The binder covers a surface of bacterial NADH-quinone oxidoreductase where exposed strands mix polar and hydrophobic side chains, flanked by helices and loops carrying aromatic rings. It is a helical minibinder of 68 residues.

Target sequence: MLKDRIDKALAPLSLEKVAPGDYSKTGYHLEVDADPVKMPQVAQALLGEGCFLESLTALDFPEHFTVVYHFANFRELCRTAVHARVPKGQEAPTISHIYPGANWYEREVYDLFGLKFAGHPNLKRILLPETADFHPLLKDFGATQSDA

Starting binder: MEKYTKEILARMVNTFLYREAGGEEPEVTMAELLKMSEEELKEMLKEIADSGQSYAFSNLIEQYDENL

Modelled complex:
């Protein structure tokens, strides 16, 4: 079963939490808490089990952000939510080299919250989608820059 | 939309409700979504697509289409 294979694949990473979710309530079969520095390894493990990245978002708290990664698989049902707690002033590692779909989501999080994803190919740009800094968005749709 | 089963539509809606609930249990549970009709689920997705989450919605559709 996919859930068991994911549990086995994540076990060597010594994550803070890997626990069954209540699918009927939350929509997720696995709830994972991971140190952000381990997220590339988490992403690789999930990719190796045939999961794709549905979505990625960030939640803003007084002393940290929580990045939520949504993984799924259409062949075998096991939706996995991964929470990574990033203290403010720190960066999260990009997973865009493992899941190309993360590129857009990580840029959105950076634009909205200022949370940087280390190693992201296009985070640092002169022309942000709508804004350059902490002001209204710039009009240069799709403009990108290389990573820092 | 024909390529999306009712369960896939419900999973799409759930993704956004889970985001709105702060990565926790949403007010409308997955079980409740699975009881809705396809038409009800499509209407909820239309509201999401017309909201401030329109880009996130488009990206989710792209991920689903690439992996179905």
């Amino acid at each position: 079963m996919l859930k068991d294979r994911i549990d086995k694949a994540l076990a060597p990473l010594s994550l803070e939490k890997v626990a069954p979710g209540d699918y009927s309530k939350t929509g997720y079969h696995l709830e994972v808490d991971a140190d952000p520095v381990k997220m590339p390894q988490v992403a690789q493990a999930l990719l190796g089990e045939g999961c794709f990245l549905e979505s990625l978002t960030a939640l803003d708290f007084p002393e940290h952000f929580t990045v939520v990664y949504h993984f799924a698989n259409f062949r075998e049902l096991c939706r996995t939510a991964v929470h990574a707690r990033v203290p403010k002033g720190q960066e999260a590692p990009t997973i865009s080299h493992i899941y190309p779909g993360a590129n857009w989501y990580e840029r959105e999080v950076y634009d909205l919250f200022g949370l940087k994803f280390a190693g992201h190919p296009n985070l640092k740009r002169i022309l942000l989608p709508e804004t350059a800094d902490f002001h209204p968005l710039l009009k240069d749709f799709g403009a990108t820059q290389s990573d820092a | 939309m024909e390529k999306y089963t009712k369960e896939i539509l419900a999973r799409m809606v759930n993704t956004f409700l889970y985001r709105e609930a702060g990565g926790e249990e949403p007010e409308v549970t997955m079980a409740e979504l699975l009881k809705m009709s396809e038409e009800e689920l499509k209407e909820m997705l239309k509201e999401i697509a017309d909201s401030g989450q329109s880009y996130a919605f488009s990206n989710l559709i792209e991920q689903y289409d690439e992996n179905l």

All structures and binding effects described here are predicted by computation, and none is measured in a laboratory. Each trial makes one or more replacements in the template, meaning the best design so far, and is compared with it.

## Trial 1: Y64T

Binder Y64, in helix 4, rests against target F52, E54 and F74 and hydrogen-bonds to E54. The predicted consequence of Y64T is greatly weakened binding. The variant cannot be placed reliably, so its contacts are unknown, but threonine is probably too short to reach both the phenylalanines and the carboxylate. Y64 stays.

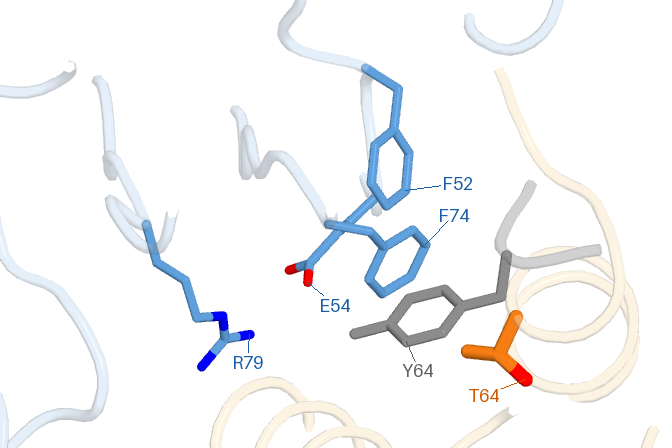
Y64T laid onto the template's pose beside target F52, E54 and F74, with the old side chain gray, the new one orange and target residues blue. These views use one predicted model apiece and draw its polar contacts as dashes; the discussion ignores those that don't recur across predictions.

## Trial 2: R19I

In helix 1, binder R19 hydrogen-bonds to target S55 and lies against T57. The modelled interface with R19I is likely better than that of the template.

Isoleucine gives up the hydrogen bond but meets target T57, L59, V68 and H70. A branched hydrocarbon seems to suit this largely nonpolar patch of strands better than a long, charged side chain does. R19I is carried forward.

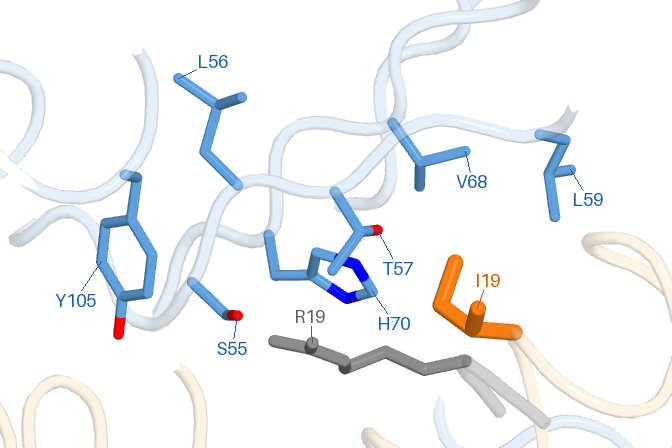
R19I among target S55, T57, L59, V68 and H70.

## Trial 3: Y55E

Binder Y55, in helix 4, only grazes target E108. If Y55E is made, the binder is expected to bind much worse.

The glutamate reaches target W104, but the binder shifts, and helix 1 loses contacts with target Y23, H70 and A81. The local contacts do not explain this distant disturbance. The template is unchanged.

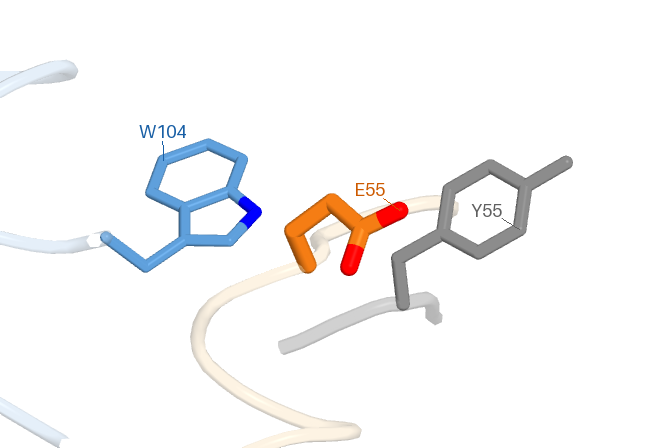
Y55E near target W104, with the old binder laid onto the new pose.

## Trial 4: Y18A+Y55F

Binder Y18, in helix 1, sits among target T26, Y28, H70 and A81 and hydrogen-bonds to H83, while binder Y55 skims target E108. The computed consequence of Y18A+Y55F is weaker binding.

Alanine keeps only the contact with target Y28, and phenylalanine settles against target E108. Removing the well-enclosed ring at position 18 is the likelier cause, though neither replacement is tested alone. Both are dropped.

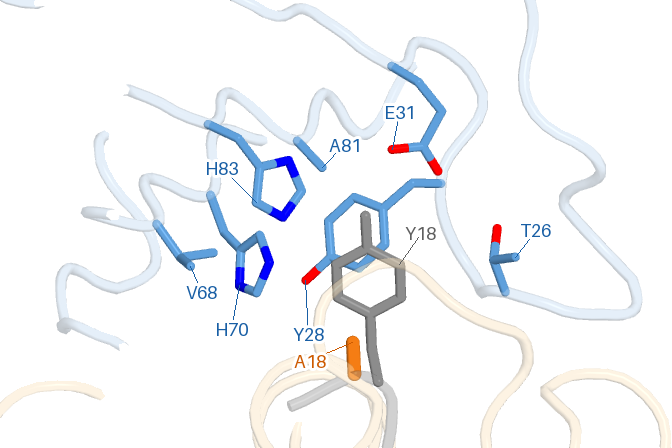
Y18A with target T26, Y28, H70, A81 and H83.

## Trial 5: R11E+G22Y+S58A

Binder R11, in helix 1, hydrogen-bonds to target Y23 and lies against R79. The binder's loop residue G22 just brushes target L59, and its S58, in helix 4, has no lasting contact. The predicted interface with R11E+G22Y+S58A is better than the template's.

Glutamate keeps both partners, and its backbone adds a hydrogen bond to target R79. Tyrosine covers target L59 and F61 and hydrogen-bonds to the backbone of D60, while alanine has no regular partner. The added ring and the removal of a positive charge beside an arginine could both help, but their shares cannot be separated here. All three replacements enter the template.

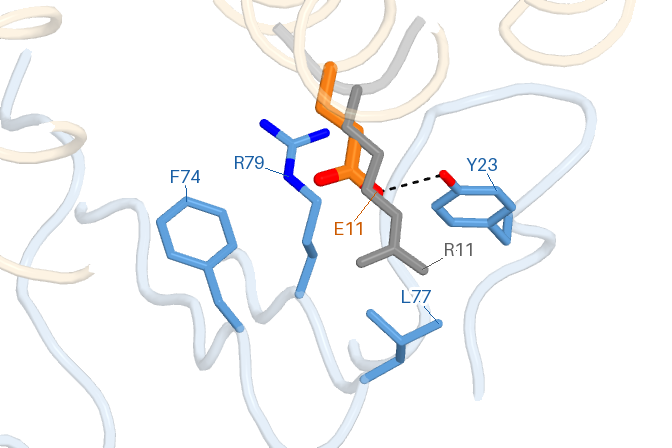
R11E beside target Y23, F74, L77 and R79.

## Trial 6: Y22E

Binder Y22 now spans target L59, D60 and F61. With Y22E, the binder is predicted to bind far less well.

Glutamate finds no stable partner, and the binder moves on the target. This single replacement suggests that the ring matters: it can bury leucine and phenylalanine surface, where a carboxylate would prefer to stay in water. Y22 is kept.

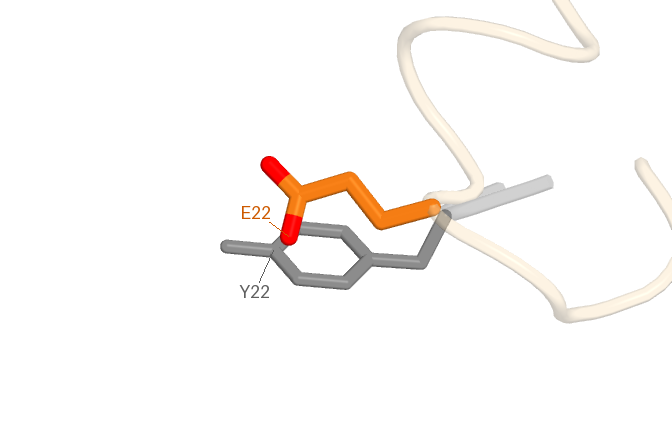
Y22E with the old binder laid onto the new pose and no target residue near enough to draw.

## Trial 7: Y55E+N59Q

In helix 4, binder Y55 still only grazes target E108, and binder N59 leans on target Y105. The expected consequence of Y55E+N59Q is stronger binding.

Glutamate lies against target W104, glutamine reaches both W104 and Y105, and binder L60 gains contact with target E54. Glutamine's extra methylene may let it span the two rings. Y55E fares badly alone in trial 3, so its effect seems to depend on context, whether that is Q59 or the replacements from trial 5. The pair is carried forward.

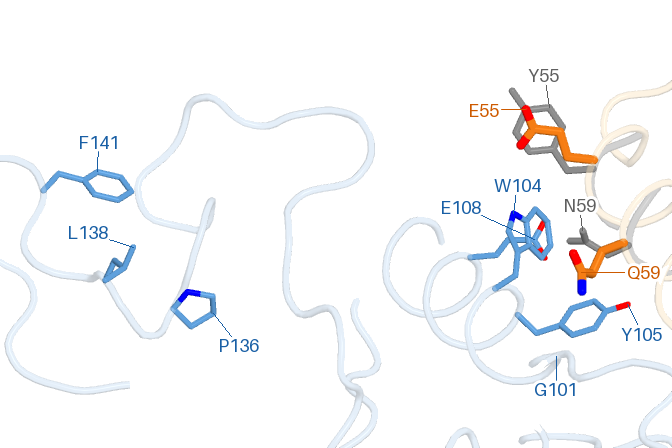
Y55E+N59Q facing target W104, Y105 and E108.

## Trial 8: T29V+L34K

The binder's loop residue T29 touches target K25, and its L34, in helix 2, is marginally in contact with target Y23. The computed interface with T29V+L34K is likely far worse than that of the template.

No dependable placement emerges. Valine lacks a hydroxyl that may cap the start of helix 2, and lysine might disturb the binder's own packing, but there are no contacts to confirm either idea. Neither is kept.

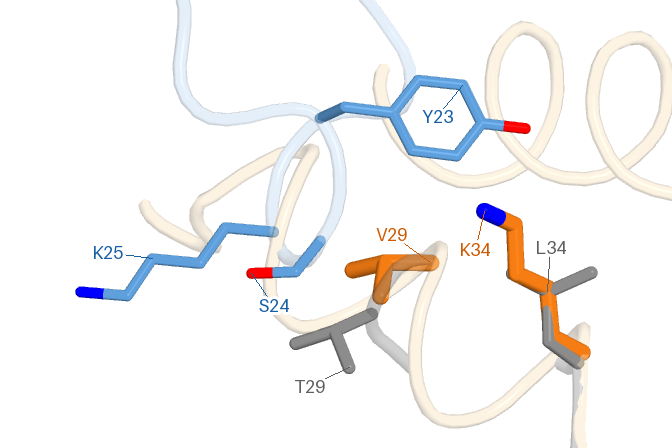
T29V+L34K laid onto the template's pose near target Y23, S24 and K25.

## Trial 9: T15N+Y22E+A31E

Binder T15, in helix 1, hydrogen-bonds to target E54 and R79 and touches H70. Binder Y22 covers target L59 and F61, and binder A31, in helix 2, sits against target S24 with a hydrogen bond between their backbones. If T15N+Y22E+A31E is made, binding is expected to be much poorer.

The variant's position on the target is uncertain. Y22E is already costly alone and may be enough to explain this, so little can be concluded about the other two. The template stands.

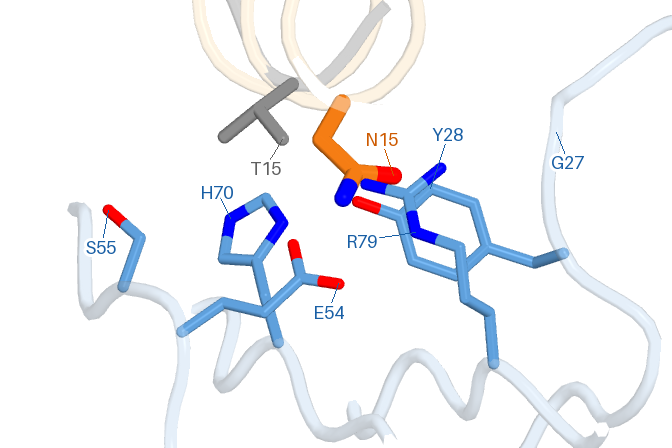
T15N laid onto the template's pose among target E54, H70 and R79.

## Trial 10: E25M+L68I

The binder's loop residue E25 lies along target K25, and its terminal L68 touches target F74. The modelled consequence of E25M+L68I is a large loss of binding.

Both new side chains keep those partners, and methionine adds target T26. However, the binder shifts, parting its Y18 from target A81 and H83 and its I19 from target L59. Losing the negative charge beside the target lysine may contribute, although the pair leaves this open. Both are discarded.

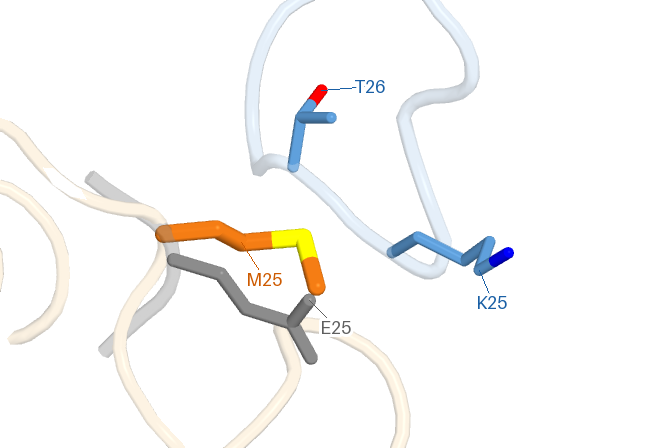
E25M beside target K25 and T26, with the old binder laid onto the new pose.

## Trial 11: I19R

Binder I19 nestles among target T57, L59, V68 and H70, and I19R restores the starting residue. The resulting interface is predicted to be far worse than the template's.

Arginine scarcely reaches target T57, the binder moves, and its Y18 and Y22 lose contacts too. Together with trial 2, this suggests that isoleucine both fills its own patch and helps seat the neighbouring rings. I19 remains.

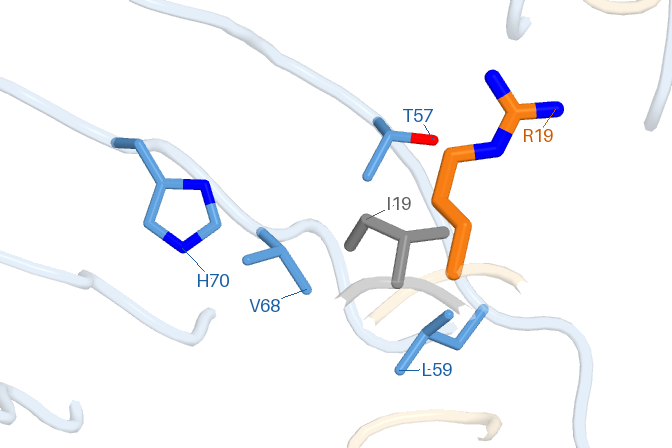
I19R with target T57, L59, V68 and H70.

## Trial 12: Y22E+Q63Y

Binder Y22 lies over target L59 and F61. In helix 4, binder Q63 hydrogen-bonds to the backbone of target L53 and touches E54. With Y22E+Q63Y, the binder is expected to hold the target much more weakly.

The binder repositions, leaving its E22 with a backbone hydrogen bond to target T57 and its Y63 only skimming target F74 and G101. Losing the ring at position 22 is again a plausible cause, which obscures the effect of Q63Y. Neither is adopted.

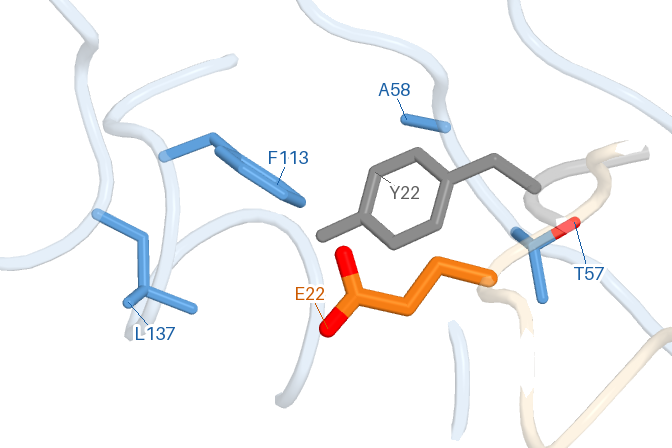
Y22E near target T57, A58, F113 and L137, with the old binder laid onto the new pose.

## Trial 13: A56I

Binder A56, in helix 4, sits at the fringe of target W104, Y105 and E108. The predicted consequence of A56I is roughly preserved binding.

Isoleucine makes fuller contact with target E108, while binder L60 loses target E54. Extra hydrocarbon against a charged side chain probably offers little. The template keeps alanine.

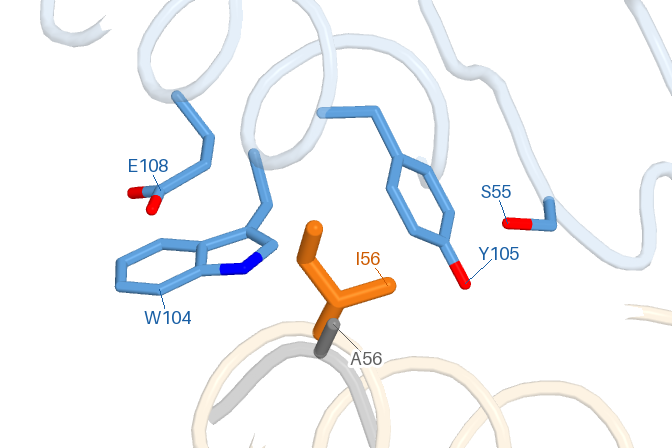
A56I facing target W104, Y105 and E108.

## Trial 14: E24I+A31K

The binder's loop residue E24 brushes target T26, and its A31 holds target S24 through packing and a backbone hydrogen bond. The modelled interface with E24I+A31K is likely much poorer than that of the template.

Isoleucine reaches target L59, and lysine preserves both interactions with target S24. Binder Y18, however, loses its packing with target T26 and A81 and trades its hydrogen bond to H83 for one to the T26 backbone. Unseating that ring may outweigh the new contact. Both replacements are dropped.

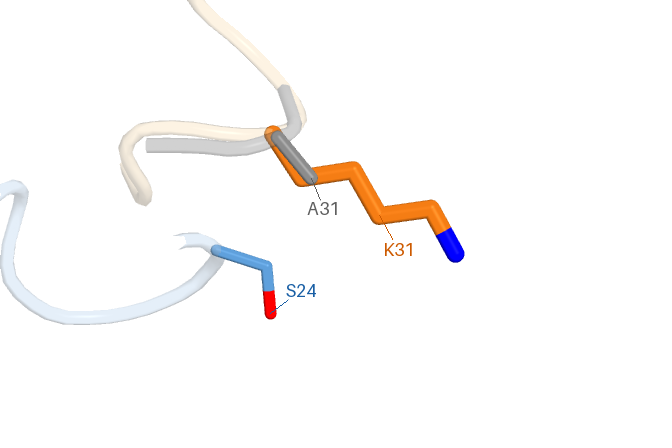
A31K beside target S24.

## Trial 15: E11F+P26E

Binder E11 hydrogen-bonds to target Y23 and engages R79, though it lies near the like charge of target E54. The binder's loop residue P26 lightly touches target K25 and T26. If E11F+P26E is made, the binder is predicted to bind far worse.

Phenylalanine meets target L77 and R79 and keeps the backbone hydrogen bond to R79, but loses the bond to Y23. Binder E26 remains peripheral, while binder E25 parts from target K25. Either the lost polar partner or a loop loosened without proline could be responsible. The template is retained.

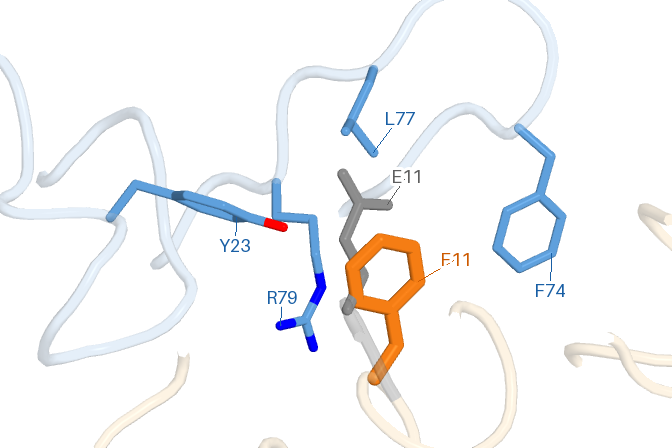
E11F among target Y23, F74, L77 and R79.

## Trial 16: N14Y

Binder N14, in helix 1, hydrogen-bonds to both the backbone of target T26 and target R79. The computed consequence of N14Y is severely weakened binding.

No trustworthy arrangement of the complex is found. A small amide can donate and accept hydrogen bonds in a tight space, and tyrosine is probably too bulky to form the same bridge. N14 stays.

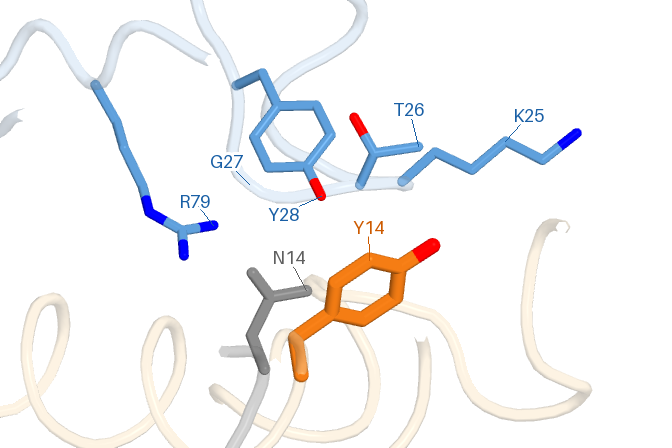
N14Y laid onto the template's pose near target T26, Y28 and R79.

## The resulting design

The best design carries R11E+R19I+G22Y+Y55E+S58A+N59Q. It is predicted to bind far better than the starting binder, and its interface is modelled with confidence.

Final binder: MEKYTKEILAEMVNTFLYIEAYGEEPEVTMAELLKMSEEELKEMLKEIADSGQSEAFAQLIEQYDENL

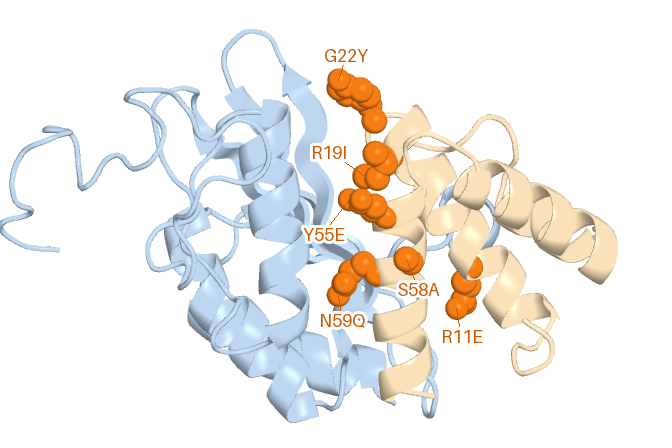
The whole final complex, with the target pale blue, the binder pale orange and side chains that differ from the start as orange spheres.

The predictions favor a binder that covers the target's strands with rings and hydrocarbon. That means tyrosine at binder position 18, isoleucine at 19 against target L59 and V68, and tyrosine at 22 over target L59 and F61. Beside this cluster they favor polar side chains, with binder E11, N14 and T15 gathered around target R79, although only position 14 is tested alone.

On helix 4, they favor tyrosine at 64, which offers a ring to target F52 and F74 and a hydrogen bond to E54. Binder E55 and Q59 are favored together against target W104 and Y105, while position 56 accepts either alanine or isoleucine.

They argue against arginine at 19, glutamate at 22, bulk at 14, and small side chains at 64 and probably 18. They also suggest caution across binder positions 24 to 34, where a new local contact can come with lost contacts at 18, 19 or 22, the positions that appear to anchor the binder.